The target is a DUF4174 domain-containing protein from the Bacteroidota/Chlorobiota group.

Target sequence: MKTLLLLFITIFAITMNAHSQDLSSHQWEDRLILILTDDTSSNIYQKQIEELHSDQEGLEDRKLVIYTILPNQIKRNDIENSGWIQSGNLYSKYKKSEGSFEILLIGLDGGVKLRQSKFLSNEDLFGRIDQMPMRRNELRNRGDGT

Starting minibinder sequence: MEELKKMFGKATFEQLGEFMKVLMRKYPDAHAEVQKAQGGREFDYENLEIKDPEVLRQMREVAEEVMG

Backbone model:
């Protein structure tokens, strides 16, 4: 009985982890862009993805990982071969506007640094990150590189 | 606190991130206190003020482990 119950709990825990995404593993590793939408065919979403992908080196240099979050599904959108997985409660956790599009910047500390329902340019995104104390420290310690 | 700020000022980006990860793993209450004190700017060590002597001791221990 106890051995069978222990196996069931272990299998259930493994299965649940395989069917849900937890973003806390990024804390102190990566910054996140969360694109929260219910319509990935929309002009604003397509324009947003195109903007982010237009400077891959800028994203990588700033440790940015991109997620697209639908009400029930999530995928990484900074790598080409990512598939959709269950989002659990991530959409309801992060979405605060009633519109169909919202974009967030999550800092290294896991906190929301920017939230808006309009298109976010790379200029604004990178400018926000480049003023953060840890980013400023990184740039100083690199030297000027000249 | 001044000694800690001096250590952080000499640290690389990778060391600052590792400091926070180790602090989070070993001393989660101290990590939470530091995050509460940051005012939402990631790790803004230059403006960080921690008064709790136990948190300061734990931060020094982790800083010496990661940066010493």
């Amino acid at each position: 009985m106890k051995t069978l119950l222990l196996l069931f709990i272990t299998i259930f825990a493994i299965t649940m982890n395989a069917h849900s995404q937890d973003l806390s593993s990024h804390q102190w590793e990566d910054r996140l862009i969360l694109i929260l939408t219910d319509d990935t065919s929309s002009n604003i979403y397509q324009k947003q993805i195109e903007e982010l992908h237009s400077d891959q080196e800028g994203l990588e240099d700033r440790k940015l990982v991109i997620y697209t979050i639908l009400p029930n599904q999530i995928k990484r959108n900074d790598i080409e071969n990512s598939g959709w997985i269950q989002s659990g409660n991530l959409y309801s956790k992060y979405k605060k506007s009633e519109g169909s599009f919202e974009i967030l910047l999550i800092g290294l500390d896991g906190g929301v640094k920017l939230r808006q329902s309009k298109f976010l340019s790379n200029e604004d995104l990178f400018g926000r990150i480049d003023q953060m104390p840890m980013r400023r420290n990184e740039l100083r310690n690199r030297g000027d590189g000249t | 606190m001044e000694e800690l700020k001096k250590m952080f000022g000499k640290a690389t980006f990778e060391q600052l991130g590792e400091f926070m990860k180790v602090l989070m793993r070993k001393y989660p209450d101290a990590h939470a206190e530091v995050q509460k004190a940051q005012g939402g700017r990631e790790f803004d060590y230059e403006n960080l003020e921690i008064k709790d002597p136990e948190v300061l001791r734990q931060m020094r221990e982790v800083a010496e482990e990661v940066m010493g």

Every structure and binding outcome described here is a computed prediction, not a measurement.

## Step 1: Gly9Lys

Gly9Lys, in the binder's first helix, leaves predicted affinity essentially unchanged. The glycine only grazes the target's Asn137, and the lysine finds no lasting partner, so its length and charge appear to go unused. The starting design remains the baseline.

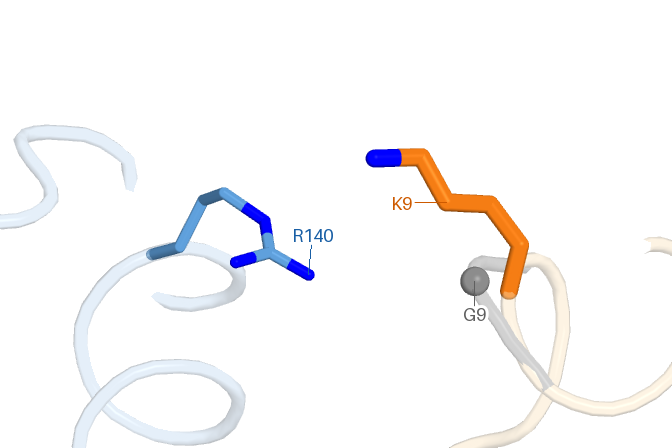
Gly9Lys near the target's Arg140, with the old side chain in gray, the new one in orange and target residues in blue. Throughout, dashed lines are the polar contacts of just the one model drawn; some don't hold up in repeat predictions, and the text doesn't count them.

## Step 2: His31Tyr

With His31Tyr, in the third helix, predicted affinity rises. Histidine hydrogen-bonds to the target's Trp28. Tyrosine keeps that bond, adds one to the target's Gln27 and rests against Trp28, so its longer aromatic side chain plausibly suits both the polar groups and the ring surface here.

Elsewhere, the binder's Glu14 no longer sits near the target's like-charged Glu138, which may also help. The binder gives up Met24's contact with Trp28 and Gln35's hydrogen bond to the target's Asp109 backbone. Tyr31 joins the baseline.

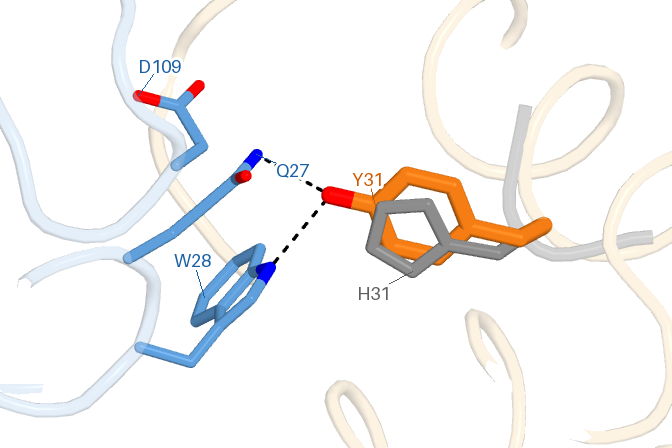
His31Tyr beside the target's Gln27, Trp28 and Asp109.

## Step 3: Arg41Gln

Arg41Gln, in the binder loop after the third helix, makes no appreciable difference in silico. Arginine brushes the target's Lys113 and Pro133, while glutamine settles against Pro133. The positive charge seems dispensable, and the closer contact brings no evident gain. The baseline keeps Arg41.

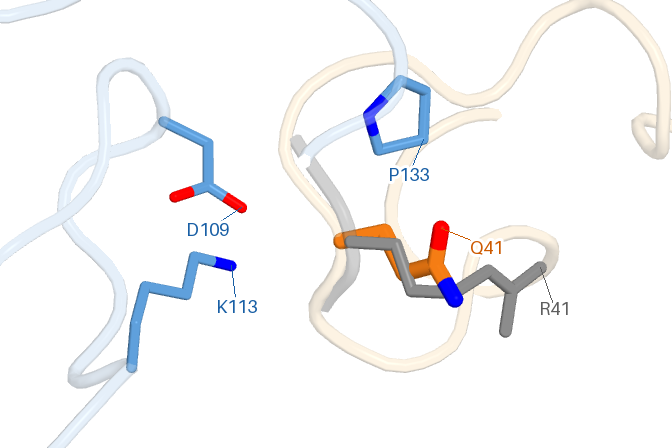
Arg41Gln with the target's Asp109, Lys113 and Pro133.

## Step 4: Phe8His/Gly9Leu

Phe8His/Gly9Leu, in the first helix, is expected to hurt badly. Phe8 lightly touches the target's Asn137, which histidine does not reliably reach. Gly9 skims the target's Asn137 and Asn141, and leucine skims only Asn141. The binder also loses Ala11's backbone hydrogen bond to Asn141 and Lys21's packing against the target's Glu29.

Such faint contacts at the edited sites hardly explain the drop. The pair may disturb the binder's own structure, though neither edit can be singled out. Both are dropped.

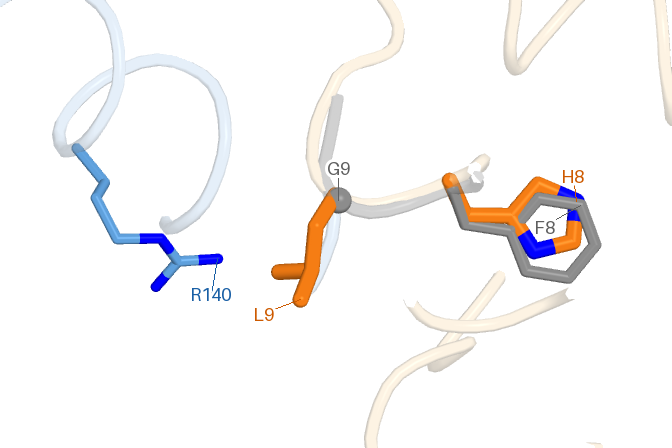
Phe8His/Gly9Leu near the target's Arg140, with the old binder laid onto the new pose.

## Step 5: Gln35Met/Arg41Pro

Gln35Met/Arg41Pro outperforms the baseline in silico. In the third helix, Gln35 has only glancing contact with the target's Trp28 and Asp109, whereas methionine lies against both. In the loop, proline replaces arginine's light touch with close contact to the target's Lys113, Met132 and Pro133, although the binder's Gly40 loses its backbone hydrogen bond to Lys113.

Both edits put nonpolar surface where a polar residue was doing little, and proline may also stiffen the loop. Either or both could account for the gain, and they enter the baseline together.

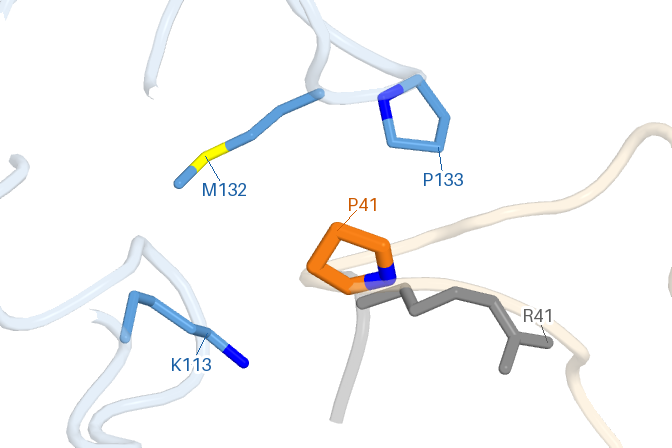
Arg41Pro with the target's Lys113, Met132 and Pro133.

## Step 6: Glu42Asp/Asp44Gln

Predicted affinity falls sharply with the loop edits Glu42Asp/Asp44Gln, and the variant cannot be placed on the target with confidence. In the baseline, Glu42 forms a salt bridge with the target's Arg31, hydrogen-bonds to its Leu108 backbone and nestles against its Gly107, Leu108 and Met132. Asp44 rests on the target's Pro133.

Aspartate has glutamate's charge but is a carbon shorter, so it may be unable to reach the same partners. Asp44Gln could also contribute. The baseline stands.

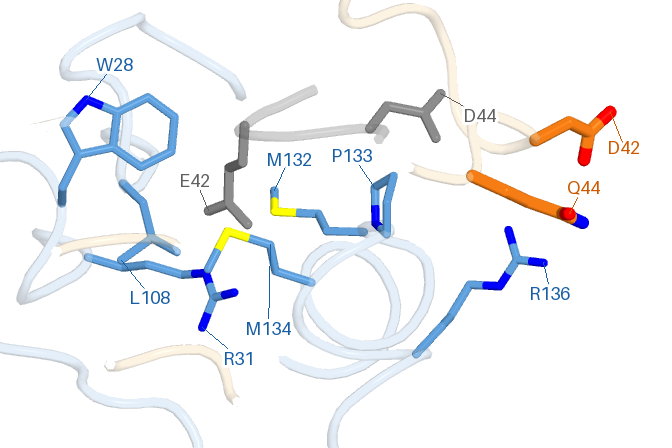
Glu42Asp/Asp44Gln laid onto the earlier pose, near target residues including Arg31, Leu108, Met132 and Pro133.

## Step 7: Ala11Asp/Phe43Leu

Ala11Asp/Phe43Leu underperforms severely in silico and yields no trustworthy binding pose. Ala11, in the loop before the second helix, only brushes the target's Asn137 and Asn141, while Phe43 sits against the target's Trp28 and Met134.

Leucine is hydrophobic but lacks the broad ring that may be needed to span those residues. A new charge at position 11 might be disruptive too. Neither edit is kept.

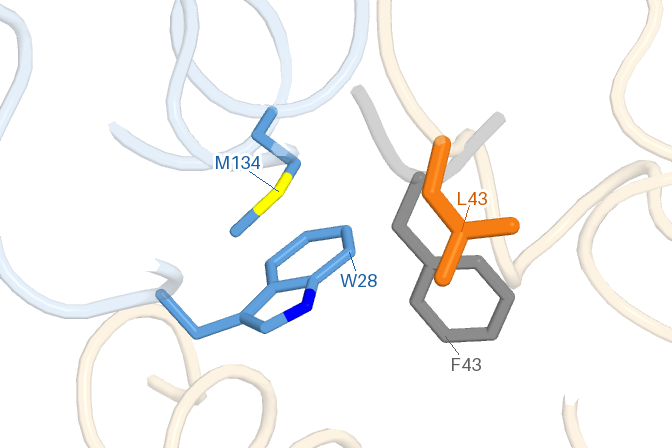
Phe43Leu beside the target's Trp28 and Met134.

## Step 8: Ala11Val/Glu46Ile

With Ala11Val/Glu46Ile, predicted affinity falls steeply. Valine grazes the target's Asn137 and Asn141 just as alanine does. At loop position 46, isoleucine cannot make glutamate's salt bridge to the target's Arg140 and finds no other stable contact. The binder's Glu18 also comes near the target's like-charged Glu29.

The lost salt bridge is the most visible explanation, but this step and the previous one both replace Ala11, so a cost there remains possible. The baseline is retained.

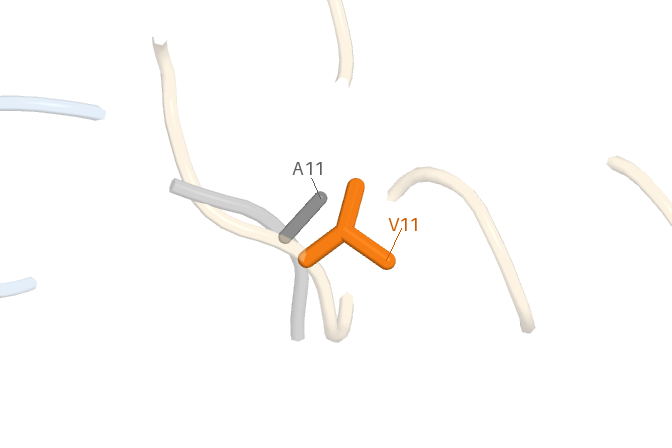
Ala11Val, with no target residue close enough to be drawn.

## Step 9: Gly17Ala/Tyr31His

Predicted affinity holds about level with Gly17Ala/Tyr31His. In the second helix, alanine reaches the target's Trp28 and Met134 as faintly as glycine does. Histidine keeps a hydrogen bond to Trp28 but loses tyrosine's packing there and its bond to the target's Gln27. The binder's Met24 regains Trp28, and its Glu14 again approaches the target's Glu138.

Undoing step 2 might have been expected to cost something. Alanine, which favors helices, may compensate, or tyrosine may matter less now that Met35 is present. The baseline keeps Gly17 and Tyr31.

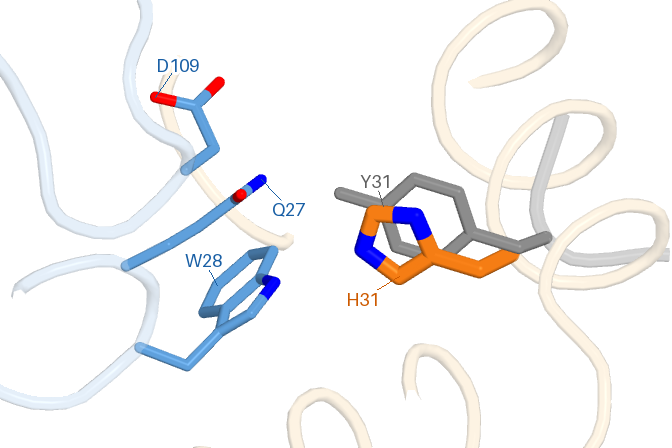
Tyr31His beside the target's Gln27, Trp28 and Asp109.

## Step 10: Leu16Met

Leu16Met, in the second helix, is expected to hurt binding. Leucine sits firmly against the target's Met134, while methionine merely skims that residue and the target's Asn137. The binder's Pro41 also loses its packing against the target's Lys113. Both side chains are hydrophobic, so shape is the likely difference, with branched leucine fitting better than the more flexible methionine. Leu16 stays.

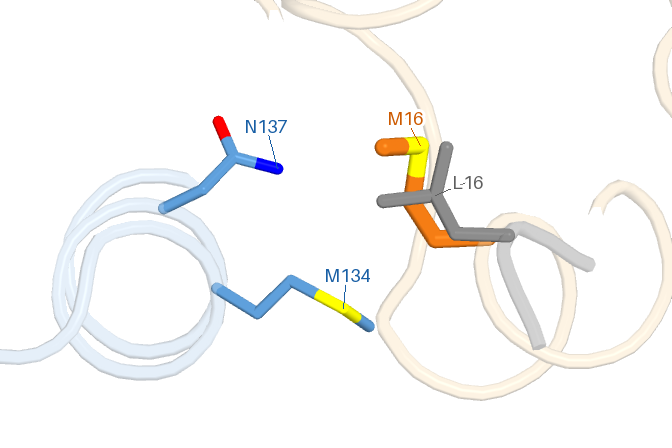
Leu16Met with the target's Met134 and Asn137.

## Step 11: Met24Gln

Met24Gln, farther along the second helix, performs on a par with the baseline in silico. Methionine leans on the target's Gln27, and glutamine makes only light contact with the target's Gln27 and Trp28. Since loosening this contact costs little, position 24 probably contributes little. The baseline keeps Met24.

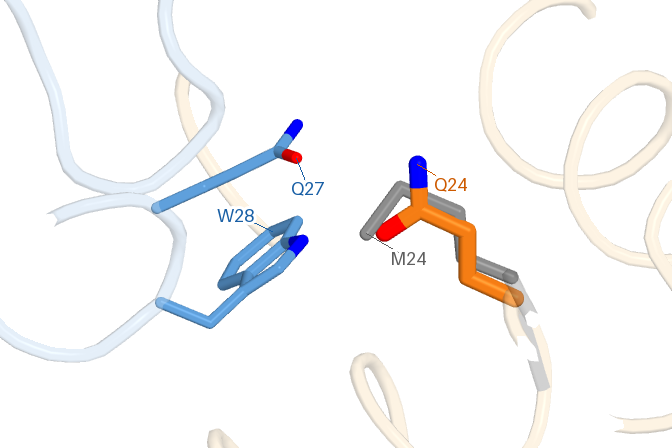
Met24Gln beside the target's Gln27 and Trp28.

## Step 12: Pro41Ile/Phe43Trp

The loop edits Pro41Ile/Phe43Trp bring a large fall in predicted affinity. Proline's snug fit against the target's Lys113, Met132 and Pro133 gives way to isoleucine's marginal contact with Asp109, Lys113 and Pro133. Tryptophan meets the target's Trp28 and Met134 as phenylalanine does. The binder's Gly40 recovers its hydrogen bond to Lys113, but its Tyr31 stops packing against Trp28.

Isoleucine may suit the loop's shape poorly, or the larger ring may crowd the interface despite keeping the same partners. The effects cannot be separated, and both edits are discarded.

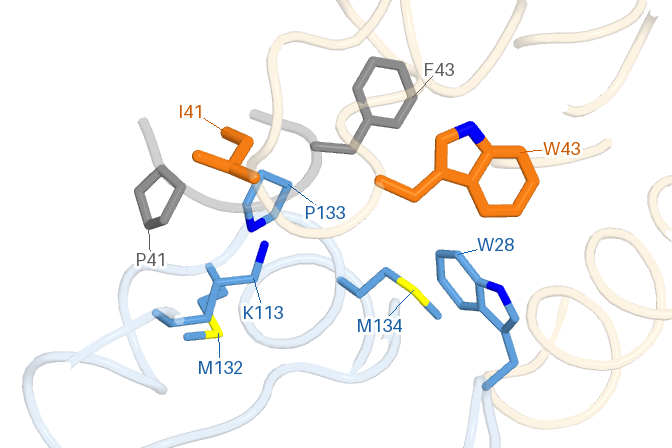
Pro41Ile/Phe43Trp with the target's Trp28, Lys113, Met132, Pro133 and Met134.

## Step 13: Glu42Ser

Glu42Ser is expected to hurt severely, and no reliable pose emerges. Serine is short and uncharged, so it cannot reproduce glutamate's salt bridge to the target's Arg31 and is unlikely to fill the space by the target's Gly107, Leu108 and Met132. This single edit isolates the importance of Glu42, and step 6 suggests that length matters as well as charge. Glu42 stays.

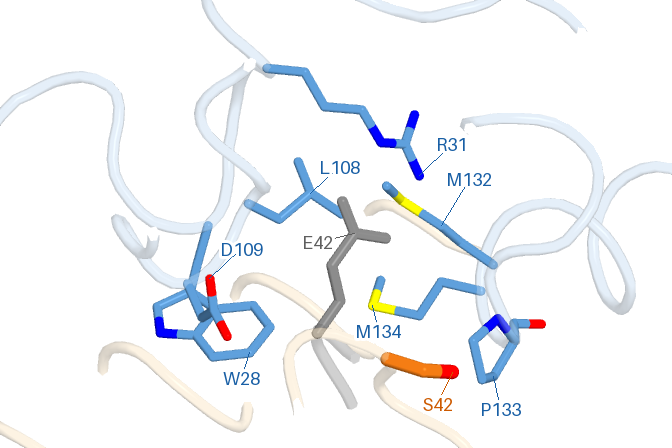
Glu42Ser laid onto the earlier pose, near target residues including Arg31, Leu108 and Met132.

## Step 14: Gly17Pro/Glu33Leu

In silico, Gly17Pro/Glu33Leu underperforms by a wide margin. Proline makes firmer contact with the target's Met134 than glycine does, while position 33, in the third helix, has no consistent target partner before or after. The binder's Leu16 gains the target's Asn137, and its Glu42 gains Met134. However, its Phe13 loses the target's Leu108 and Met134, and its Met24 loses the target's Gln27.

Proline cannot donate a helical backbone hydrogen bond, so it may distort the second helix and displace its neighbors. An effect of Glu33Leu cannot be excluded. The baseline is unchanged.

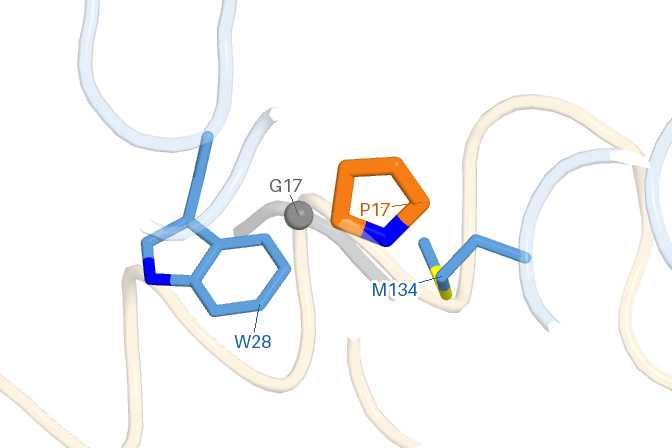
Gly17Pro beside the target's Trp28 and Met134.

## Step 15: Phe13Leu/Phe43Met

Predicted affinity falls a long way with Phe13Leu/Phe43Met. At position 13, in the second helix, leucine keeps phenylalanine's contacts with the target's Lys63, Met134 and Glu138 but misses Leu108. At position 43, close contact with the target's Trp28 and Met134 dwindles to a light touch on Pro133 and Met134. The binder's Glu42 trades the target's Gly107 for Met134.

Removing both rings probably leaves this hydrophobic surface underfilled, though each edit's share is unknown. Both phenylalanines remain.

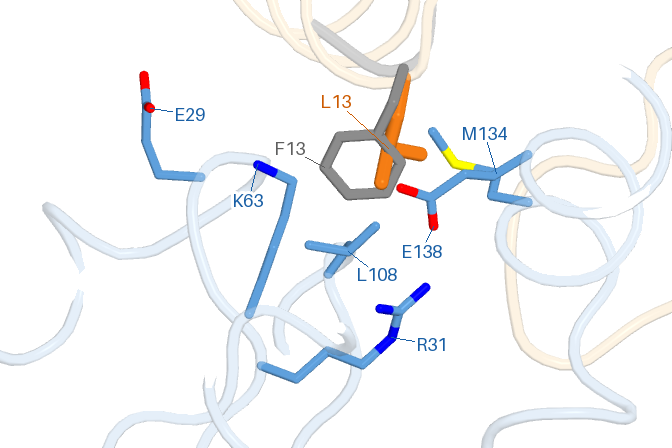
Phe13Leu among target residues including Lys63, Leu108, Met134 and Glu138.

## Step 16: Gly17Leu

Gly17Leu is expected to help binding. Glycine scarcely reaches the target's Trp28 and Met134, whereas leucine fits against the target's Trp28, Lys63 and Leu108. The binder's Met24 also regains contact with Trp28. Leucine appears to fill a space that alanine is too small to occupy, and unlike proline it sits comfortably in a helix. Leu17 joins the baseline.

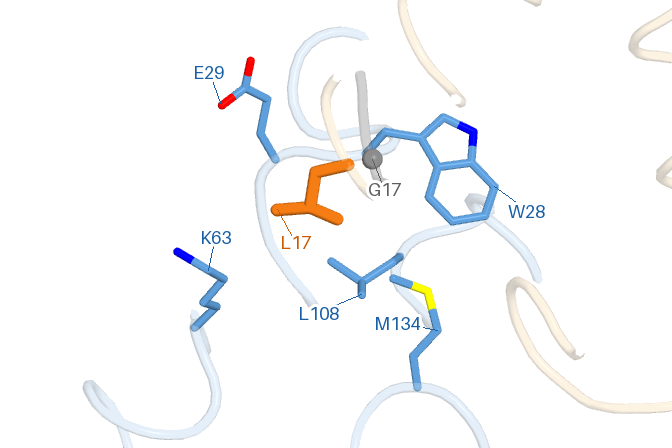
Gly17Leu with the target's Trp28, Glu29, Lys63, Leu108 and Met134.

## The final design

The best design overall carries Gly17Leu/His31Tyr/Gln35Met/Arg41Pro. Its predicted affinity is far above that of the starting design, and its interface is modelled with confidence.

Final sequence: MEELKKMFGKATFEQLLEFMKVLMRKYPDAYAEVMKAQGGPEFDYENLEIKDPEVLRQMREVAEEVMG

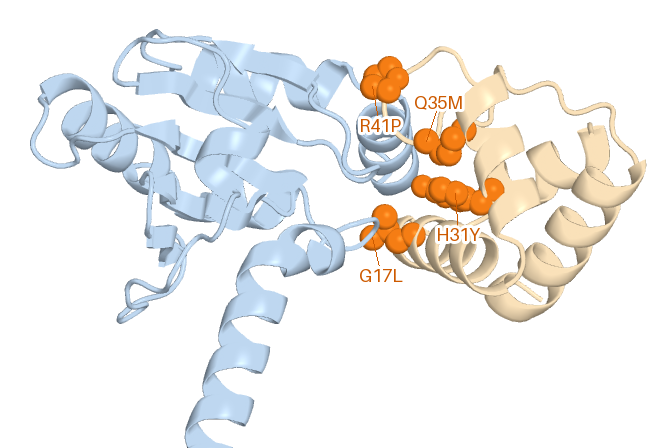
The whole final complex, with the target in pale blue, the binder in pale orange and side chains that differ from the start as orange spheres.

## What this target wants

The predictions favor close hydrophobic cover of the target's Trp28, Leu108 and Met134. The binder's second helix supplies Phe13, Leu16, Leu17 and Met20, and its loop adds Phe43. Single edits support leucine at both 16 and 17. Phenylalanine is the safest choice at 13 and 43, although its replacements were tested only in pairs. Tyr31 adds an aromatic ring and hydrogen bonding at the target's Gln27 and Trp28, with a benefit that may depend on context. Met35 and Pro41 are favored as a pair, extending nonpolar contact to the target's Asp109, Lys113, Met132 and Pro133.

Among polar residues, the predictions most clearly favor glutamate at 42, long enough to reach the target's Arg31 and Leu108 backbone. Glu46, paired with the target's Arg140, also looks worth keeping. The binder's Lys21 salt bridge to the target's Glu29 and Tyr45 hydrogen bond to the target's Asn137 are present in the final model but untested.

Lysine at 9 and glutamine at 24 are tolerated without predicted gain. The predictions argue against shortening Glu42 and, on evidence from paired edits, against removing the charge at 46, putting proline in the second helix, or replacing Phe8, Ala11, Phe13 or Phe43.